# Fitting an antibody Fv to a YCII-related domain

A surface that mixes charged side chains, small hydrophobic groups and exposed backbone poses a problem of balance. A binder must cover the nonpolar parts while compensating each polar group for the water it displaces. The site considered here, on a YCII-related domain-containing protein, spreads this mixture across helices, strands and loops.

Target sequence: MFVLELSYTAPLEAVDALLPDHVAWLDGLYEQGVFLASGRKEPREGGVILAVAGDRARIEEITAGDPFVRAGVCAYRVTEFVATKTAPGLERYRETLG

Starting Fv: VH: QVQLQQSRAELARPGASVKMSCKASGYDLTDYLIQWVKQRPGQALEWIGYILAGKGLIKNNQKFKDKATLTADKSSSTAYMQLSSLTSDDSAVYYCARAYQFGIYWGQGTTLTVSS VL: DIVLTQSPAILSVTPGDSVSLSCRASQSVGNFLHWYQQRSHESPRLLITYANQSLSGIPSRFSGNGSGTDFTLNINSVETEDFGMYFCQQISSDVITFGGGTKLEIK

Co-folded model of the target and the binder:
Amino acid sequence: MFVLELSYTAPLEAVDALLPDHVAWLDGLYEQGVFLASGRKEPREGGVILAVAGDRARIEEITAGDPFVRAGVCAYRVTEFVATKTAPGLERYRETLG
Amino acid sequence: QVQLQQSRAELARPGASVKMSCKASGYDLTDYLIQWVKQRPGQALEWIGYILAGKGLIKNNQKFKDKATLTADKSSSTAYMQLSSLTSDDSAVYYCARAYQFGIYWGQGTTLTVSS
Amino acid sequence: DIVLTQSPAILSVTPGDSVSLSCRASQSVGNFLHWYQQRSHESPRLLITYANQSLSGIPSRFSGNGSGTDFTLNINSVETEDFGMYFCQQISSDVITFGGGTKLEIK
Repeated sequence: MFVLELSYTAPLEAVDALLPDHVAWLDGLYEQGVFLASGRKEPREGGVILAVAGDRARIEEITAGDPFVRAGVCAYRVTEFVATKTAPGLERYRETLG
Repeated sequence: QVQLQQSRAELARPGASVKMSCKASGYDLTDYLIQWVKQRPGQALEWIGYILAGKGLIKNNQKFKDKATLTADKSSSTAYMQLSSLTSDDSAVYYCARAYQFGIYWGQGTTLTVSS
Repeated sequence: DIVLTQSPAILSVTPGDSVSLSCRASQSVGNFLHWYQQRSHESPRLLITYANQSLSGIPSRFSGNGSGTDFTLNINSVETEDFGMYFCQQISSDVITFGGGTKLEIK
């Protein structure tokens, strides 16, 4: 499982111009079952995405396709973790240490 | 690694105009936010503005509003900055820059010398 | 416009020393502050984004901290390749501004 931390690297006016494209990209990855949850940081400095499918190489390729990244208004930090515990109802995402 | 190729050094007379270019091989710069920066010798960087041509977004620093015009050409994948009504204060190195996922690509700089 | 004031203007050190470079904003920029390195005759290089986030390929001896108006770039155990100019940049407002820079030089 991956935490995708997004940081804006341009003024919010430029980020806002690309926001509809970014949301369409998110919707596609949700439909494919790659993303589980995402949200805006508080304060508004970027966002966080939880990815539940793919390996590191695929996730990094996916982030490179983000319209924000393509236009140069954000950067990602990708953290991989093994989700050994989950909330009730999310057991299908639980992972095991090998 | 992506490199931004800027036009050659310019020598101009006061009152003239110059147009500088910024190009990256293998992709369309009009899809990217391209920033322009001025640096006089021994001085700080000054932000001139940015252009996101594919979204019709241009933002200039008010200081450069009547000095610098930012454009881009999709057919050549080239960003441009035109400086008008040149004075000796316009003598500087000018950089274009583009952010990417892991940092910023900077052009090599274009040196402008304005002399009478 | 948001003014970024960097201090000291010049910092003379011996390789192996640890140093801190200051950047102060005239009004809050939140965490929307970046740090650049510029070696002689080179284009600027981005080191730190968002006050404290190191970029891929940047040595771990570089770190940033601060928020609001007061920011610090730390260099632990300066190496000979680290000498040059260091600039802060804010992107909080629609008008991007840079600090005046700190020159890191060999003592």

Every structure and binding effect described here is a computational prediction, not a measurement. Binder residues carry H: for the heavy chain or L: for the light chain, and target residues have no prefix. Numbering runs sequentially along each chain and follows no antibody scheme. Each candidate applies one or more swaps to the incumbent, the best design so far.

## The CDR1 loops at the rim

The first candidate, L:N31Q, lengthens a CDR-L1 amide that only grazes E45. Predicted affinity for this variant stays about the same. The glutamine also just brushes E45, suggesting that the extra methylene reaches nothing useful. Although H-bonding appears elsewhere, between L:Y50 and the T9 backbone, the starting design remains the incumbent.

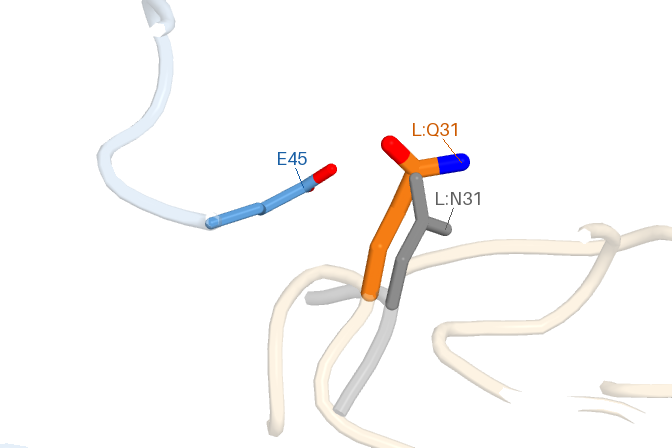
L:N31Q is shown beside E45, with the old side chain gray, the new one orange and the target's residues blue, as in all the close-ups. Only one of the repeated predictions is pictured each time, with dashes for its possible hydrogen bonds; some don't hold up in repeat predictions, and the text doesn't count them.

H:D31A removes a CDR-H1 carboxylate that lightly touches R70 and A71 on a target helix. Applied to this binder, the swap is predicted to be roughly neutral for binding, and it is not kept. Alanine retains only the faint contact with A71. The aspartate apparently gains little from the nearby arginine, as often happens when opposite charges remain surrounded by water.

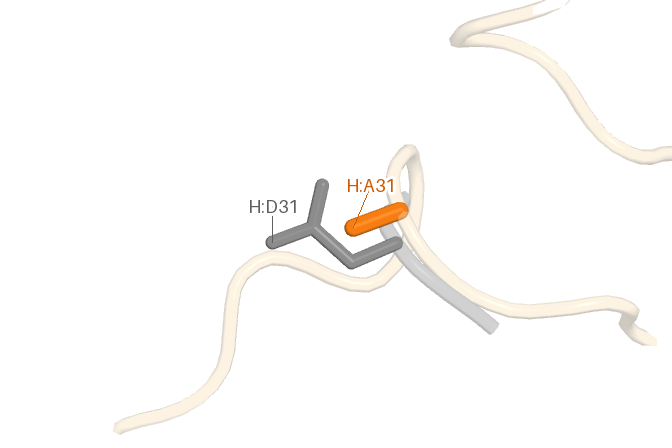
H:D31A is shown with no target residue close enough to be drawn.

## The heavy chain against helices and loops

In CDR-H2, H:K55S shortens a lysine that rests against L18 and forms a salt bridge with D21. The predicted effect on binding is negative, so the lysine stays. The candidate cannot be placed reliably on the target, which leaves its contacts unknown. A likely explanation is that serine has neither the charge to pair with D21 nor the hydrocarbon stem to cover L18.

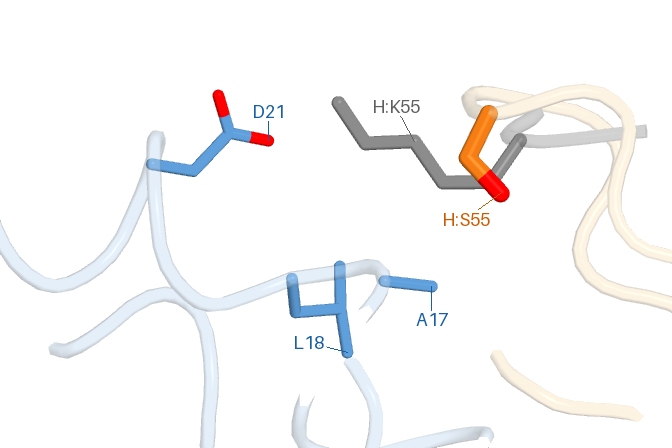
H:K55S is shown with target residues A17, L18 and D21.

H:A99N puts an amide in place of a CDR-H3 methyl group that sits against G72. With this swap, the binder is expected to bind more tightly, and the candidate becomes the incumbent. Asparagine preserves the packing and hydrogen-bonds to the backbones of T9 and G72, while H:Q101 gains contact with A75. The benefit probably comes from tying two target loops together with a short side chain that has little flexibility to lose.

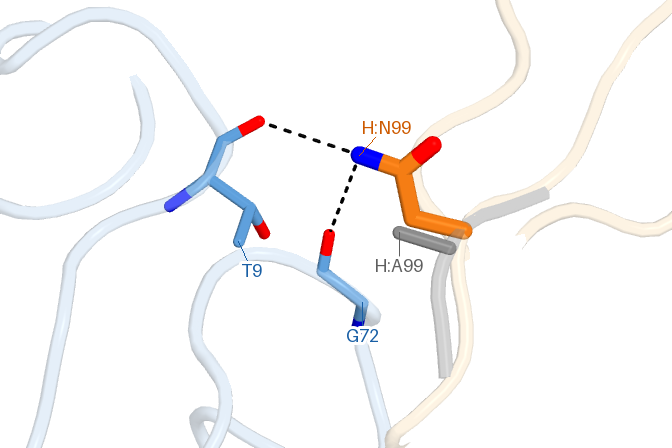
H:A99N is shown with target residues T9 and G72.

H:Y32K/H:L57V/L:I96P changes three packing residues together. The tyrosine lies against R70 and A71, the leucine against E13 and A14, and the isoleucine against P11. Compared with the incumbent, this candidate ranks lower for predicted binding and is set aside.

H:K32 keeps only R70, H:V57 merely brushes A17, and L:P96 makes no lasting contact. Elsewhere, H:D31 comes near the like charge of D21, and H:Q101 loses A75. Thinner packing is a plausible cause, but no single swap can be blamed.

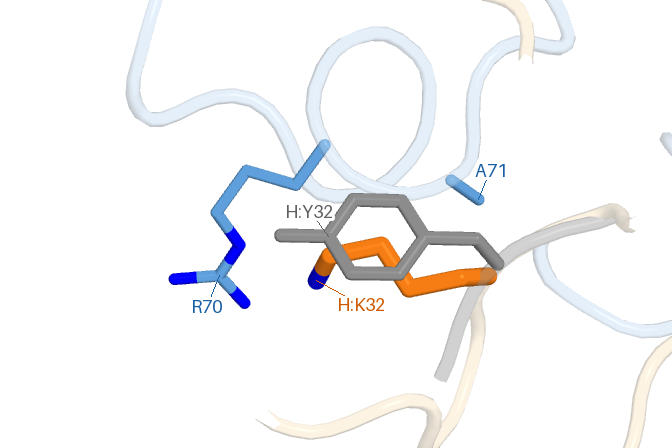
H:Y32K is shown with target residues R70 and A71.

H:K55F substitutes an aromatic ring for the lysine that, in the incumbent, lies along A17 and L18 and pairs with D21. The change makes the modelled hold on the target far looser, and it is rejected. No dependable bound structure emerges. Serine and phenylalanine both forfeit the salt bridge, and the larger penalty here may reflect the added difficulty of fitting a rigid ring where a flexible chain lay.

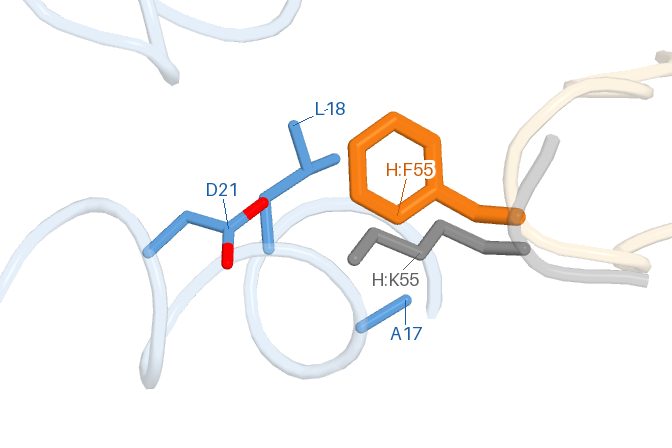
H:K55F is shown with target residues A17, L18 and D21.

## The surface from P11 to L18

H:K59H replaces a CDR-H2 lysine that pairs with E13 in the starting design but scarcely reaches it in the incumbent. Predicted affinity is essentially unchanged, and the incumbent stands. Both the histidine and H:Y50 now hydrogen-bond to E13, while H:L33 loses its packing against V73. These changes may offset each other, or the new bonds may be worth little more than those E13 makes with water.

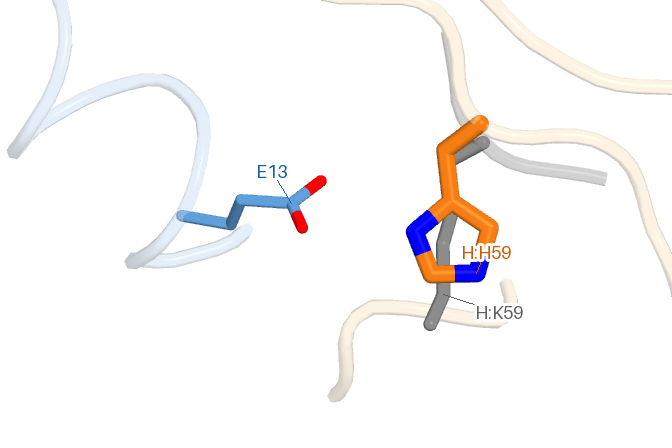
H:K59H is shown with target residue E13.

In CDR-L3, L:D94E extends an acidic side chain that lies close to the similarly charged E13. The swap is predicted to be about neutral for binding and is not carried forward. Glutamate still sits near E13, so any repulsion presumably persists. Because both residues are negative, the comparison does not reveal what removing the charge would do.

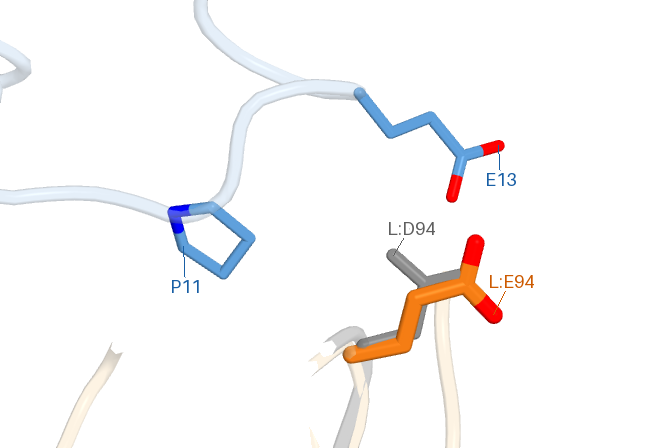
L:D94E is shown with target residues P11 and E13.

H:L52W enlarges the CDR-H2 leucine that meets L18 in a hydrophobic contact. The computed effect on binding is strongly negative, and leucine is retained. With no trustworthy placement for this candidate, the reason must be inferred: the space against the helix probably accommodates a leucine but not a broad indole ring.

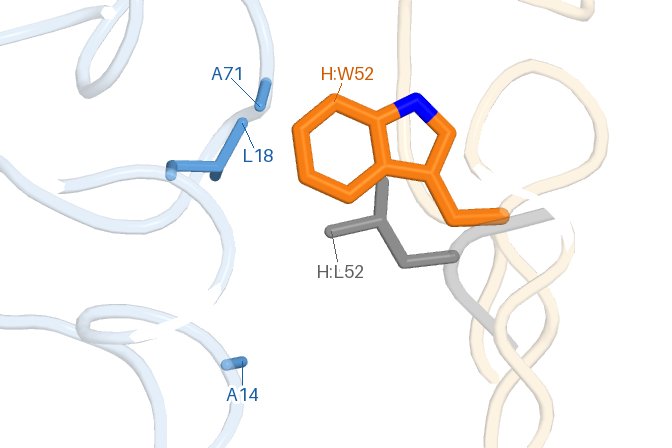
H:L52W is laid onto the earlier design's pose, with target residues A14, L18 and A71.

L:I96Y exchanges the CDR-L3 isoleucine resting on P11 for tyrosine. With this swap, the binder is expected to bind far less tightly, so isoleucine stays. The bound arrangement is again uncertain. Aromatic rings often stack well on proline, but only when there is room, and room may be lacking here. The earlier proline swap at this position is also consistent with a preference for a medium aliphatic side chain, although it came with other changes.

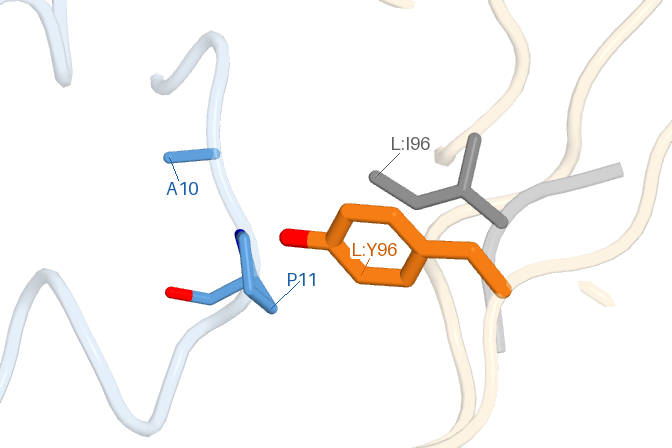
L:I96Y is shown with target residues A10 and P11.

## The target strands and neighbouring loops

H:F102W enlarges a CDR-H3 phenylalanine that has no persistent contact with the target. Set against the incumbent, the candidate ranks far higher for predicted binding and takes its place.

Tryptophan packs against A75 and Y76 and hydrogen-bonds to the Y76 backbone. Its indole offers both greater reach and an NH donor that phenylalanine lacks, which probably explains its fit to this strand. The gain comes even though H:Y32 loses its packing against A71 and H:L33 loses V73.

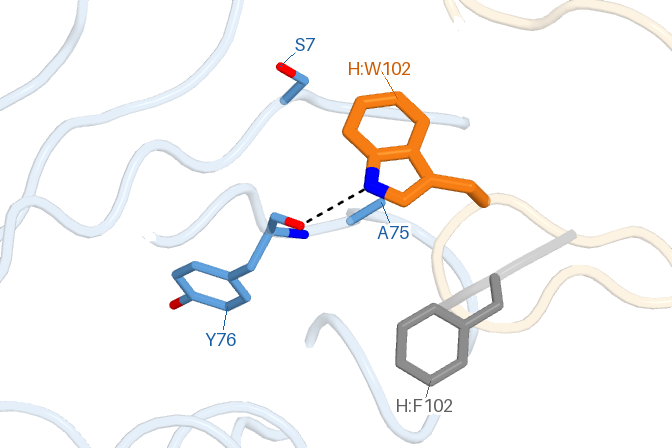
H:F102W is shown with target residues S7, A75 and Y76.

H:D31E/H:Y32Q/L:F32R alters both CDR1 loops. Beforehand, H:D31 grazes A71, H:Y32 leans on R70, and L:F32 lies against E45. The combined change tightens the predicted hold on the target, and all three swaps enter the incumbent.

L:R32 hydrogen-bonds to the backbones of Y8 and A10, whereas H:E31 and H:Q32 only skim R70 and A71. H:L33 also picks up A14. Arginine's long reach and multiple donors suit exposed carbonyls, making those bonds a plausible contribution, but no candidate separates the three swaps.

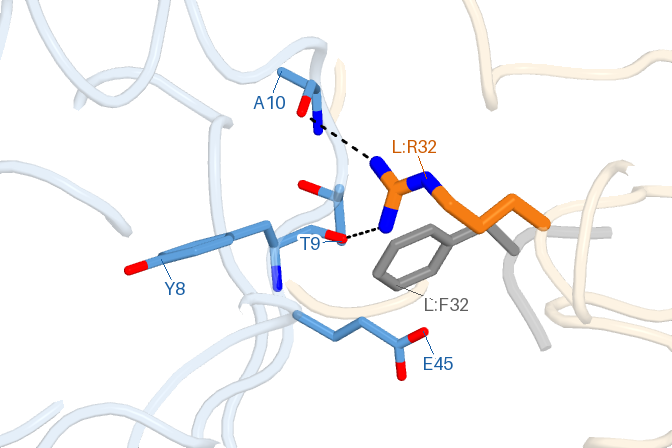
L:F32R is shown with target residues Y8, T9, A10 and E45.

H:N99E replaces the asparagine that packs against G72 and links the T9 and G72 backbones. Predicted affinity goes down, and asparagine is kept. Glutamate touches and hydrogen-bonds to T9, but the backbone bridge and the G72 contact disappear. Neither an alanine nor a charged glutamate side chain can donate a hydrogen bond to a carbonyl, which may be why asparagine is favored over both.

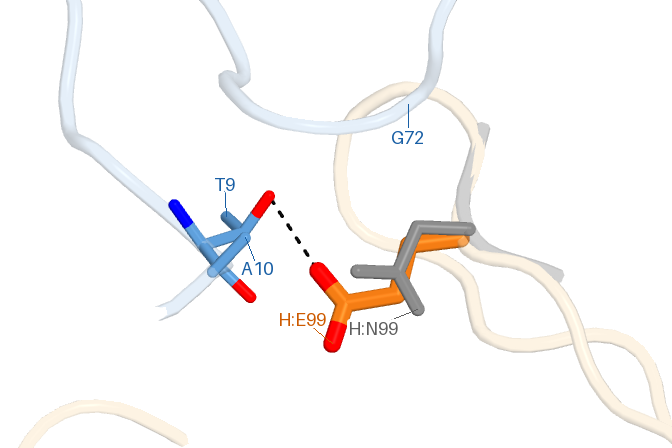
H:N99E is shown with target residues T9, A10 and G72.

## The periphery and the residues behind it

H:I58T introduces a hydroxyl at a CDR-H2 position that makes no steady contact with the target. Applied to the incumbent, it is predicted to be nearly neutral for binding and is not adopted. Threonine likewise stays clear of the target, which probably explains the tolerance. H:L33 loses its contact with A14 at no evident cost.

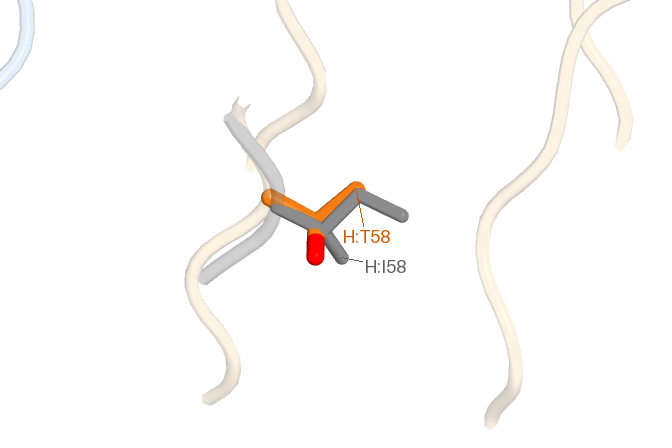
H:I58T is shown with no target residue within drawing range.

H:Q32R places a positive charge where glutamine lightly touches R70 and A71. The predicted effect on binding is negative, so glutamine remains. The new arginine packs against R70 and hydrogen-bonds to its backbone, but it also brings two positive charges together. Repulsion plausibly outweighs the added contacts. H:L33 loses A14 as well, although the previous candidate tolerates that loss.

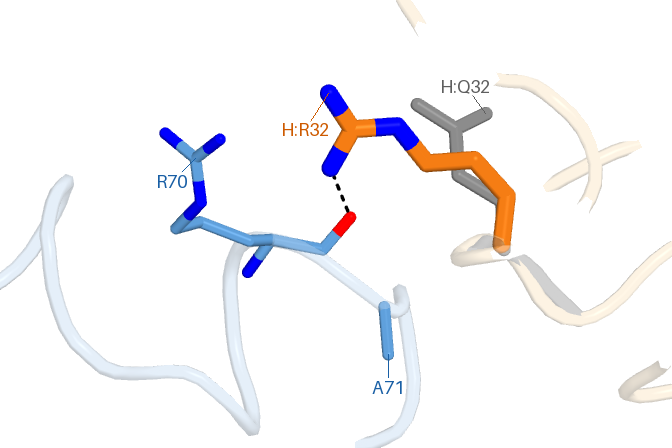
H:Q32R is shown with target residues R70 and A71.

H:L29I moves the branch point of a CDR-H1 side chain that does not engage the target. With this swap, the binder is expected to bind about as tightly, and the incumbent is unchanged. Isoleucine finds no lasting contact either, and H:L33 again slips from A14. The two isomers probably support the loop similarly.

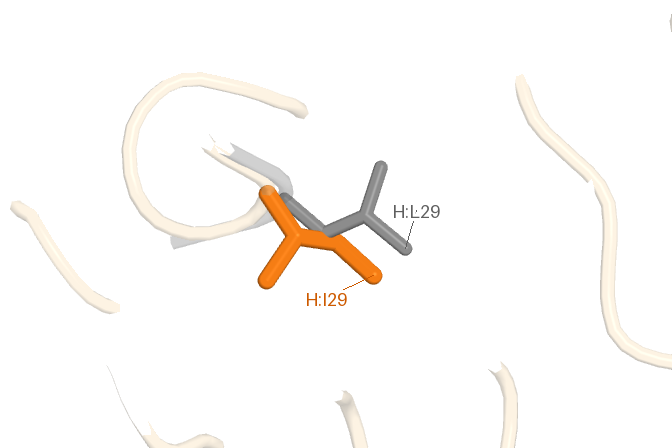
H:L29I is shown with no target residue near enough to appear.

L:L33F puts a ring in place of a CDR-L1 leucine that also lies outside the contact surface. Measured against the incumbent by prediction, the candidate ranks about equally for binding and is not retained. Phenylalanine itself remains off the target, but L:Y50 trades packing against T9 for S7, and L:I91 gains A10. The swap seems to redistribute nearby contacts without net benefit.

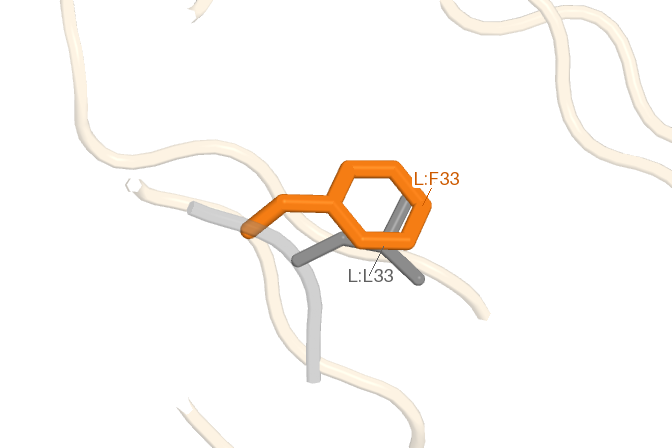
L:L33F is shown without target residues, as none lies close enough.

In H:T30Y/H:Y100E/L:Q53R, the outgoing threonine has no stable target contact, the tyrosine rests on V69, and the glutamine hydrogen-bonds to R77. The change loosens the predicted hold on the target, and none of the swaps is kept.

Neither H:Y30 nor H:E100 holds a contact, and L:R53 sets a positive charge beside R77. H:N99 gains a hydrogen bond to T9, while H:L33 loses A14. Reduced cover for V69 and repulsion at R77 are both reasonable explanations, though their shares cannot be separated.

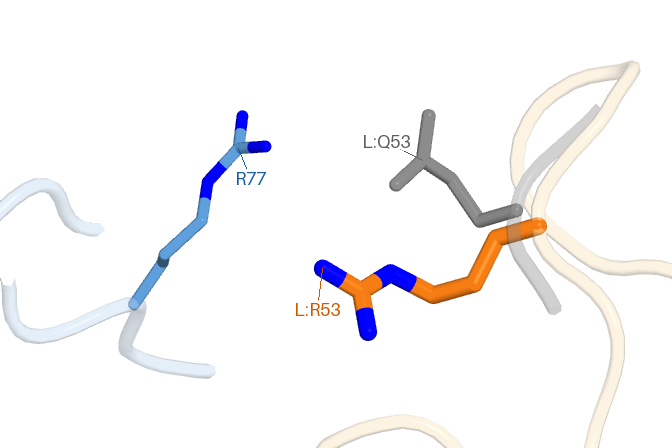
L:Q53R is shown with target residue R77.

## The interface as a whole

The best design carries H:D31E/H:Y32Q/H:A99N/H:F102W/L:F32R. It ranks far above the starting Fv in predicted binding, and its interface is modelled with confidence.

Final Fv: VH: QVQLQQSRAELARPGASVKMSCKASGYDLTEQLIQWVKQRPGQALEWIGYILAGKGLIKNNQKFKDKATLTADKSSSTAYMQLSSLTSDDSAVYYCARNYQWGIYWGQGTTLTVSS VL: DIVLTQSPAILSVTPGDSVSLSCRASQSVGNRLHWYQQRSHESPRLLITYANQSLSGIPSRFSGNGSGTDFTLNINSVETEDFGMYFCQQISSDVITFGGGTKLEIK

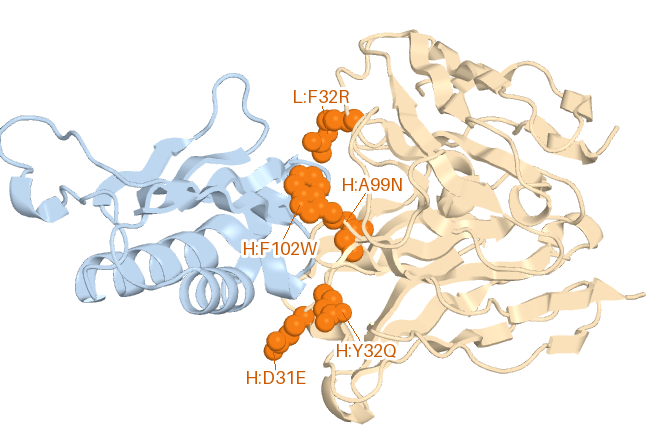
The whole final complex is shown with the target pale blue, the binder pale orange and the side chains that differ from the start as orange spheres.

The predictions favor side chains that hydrogen-bond to the target's backbone around Y8 to A10, G72 and Y76. The clearest cases are a short amide at H:99, bridging T9 and G72, and tryptophan at H:102, which bonds to Y76 and covers S7, A75 and Y76 in the final model. Arginine at L:32 fits the same pattern, although its support comes from a combined change. Around these, H:L33 pairs backbone to backbone with A71, H:Y100 and H:Q101 cover V69, and the neutral amide of L:Q53 meets R77.

Along the opposite side of the site, the predictions favor lysine at H:55 for D21 and medium aliphatic residues at H:52 and L:96, with weaker evidence for leucine at H:57. They disfavor the aromatic replacements tried at H:52, H:55 and L:96, a glutamate at H:99, and positive charge beside R70 or, less certainly, R77. Added bulk appears to help where it can reach unused surface, and added hydrogen bonds where they bring no like charges together.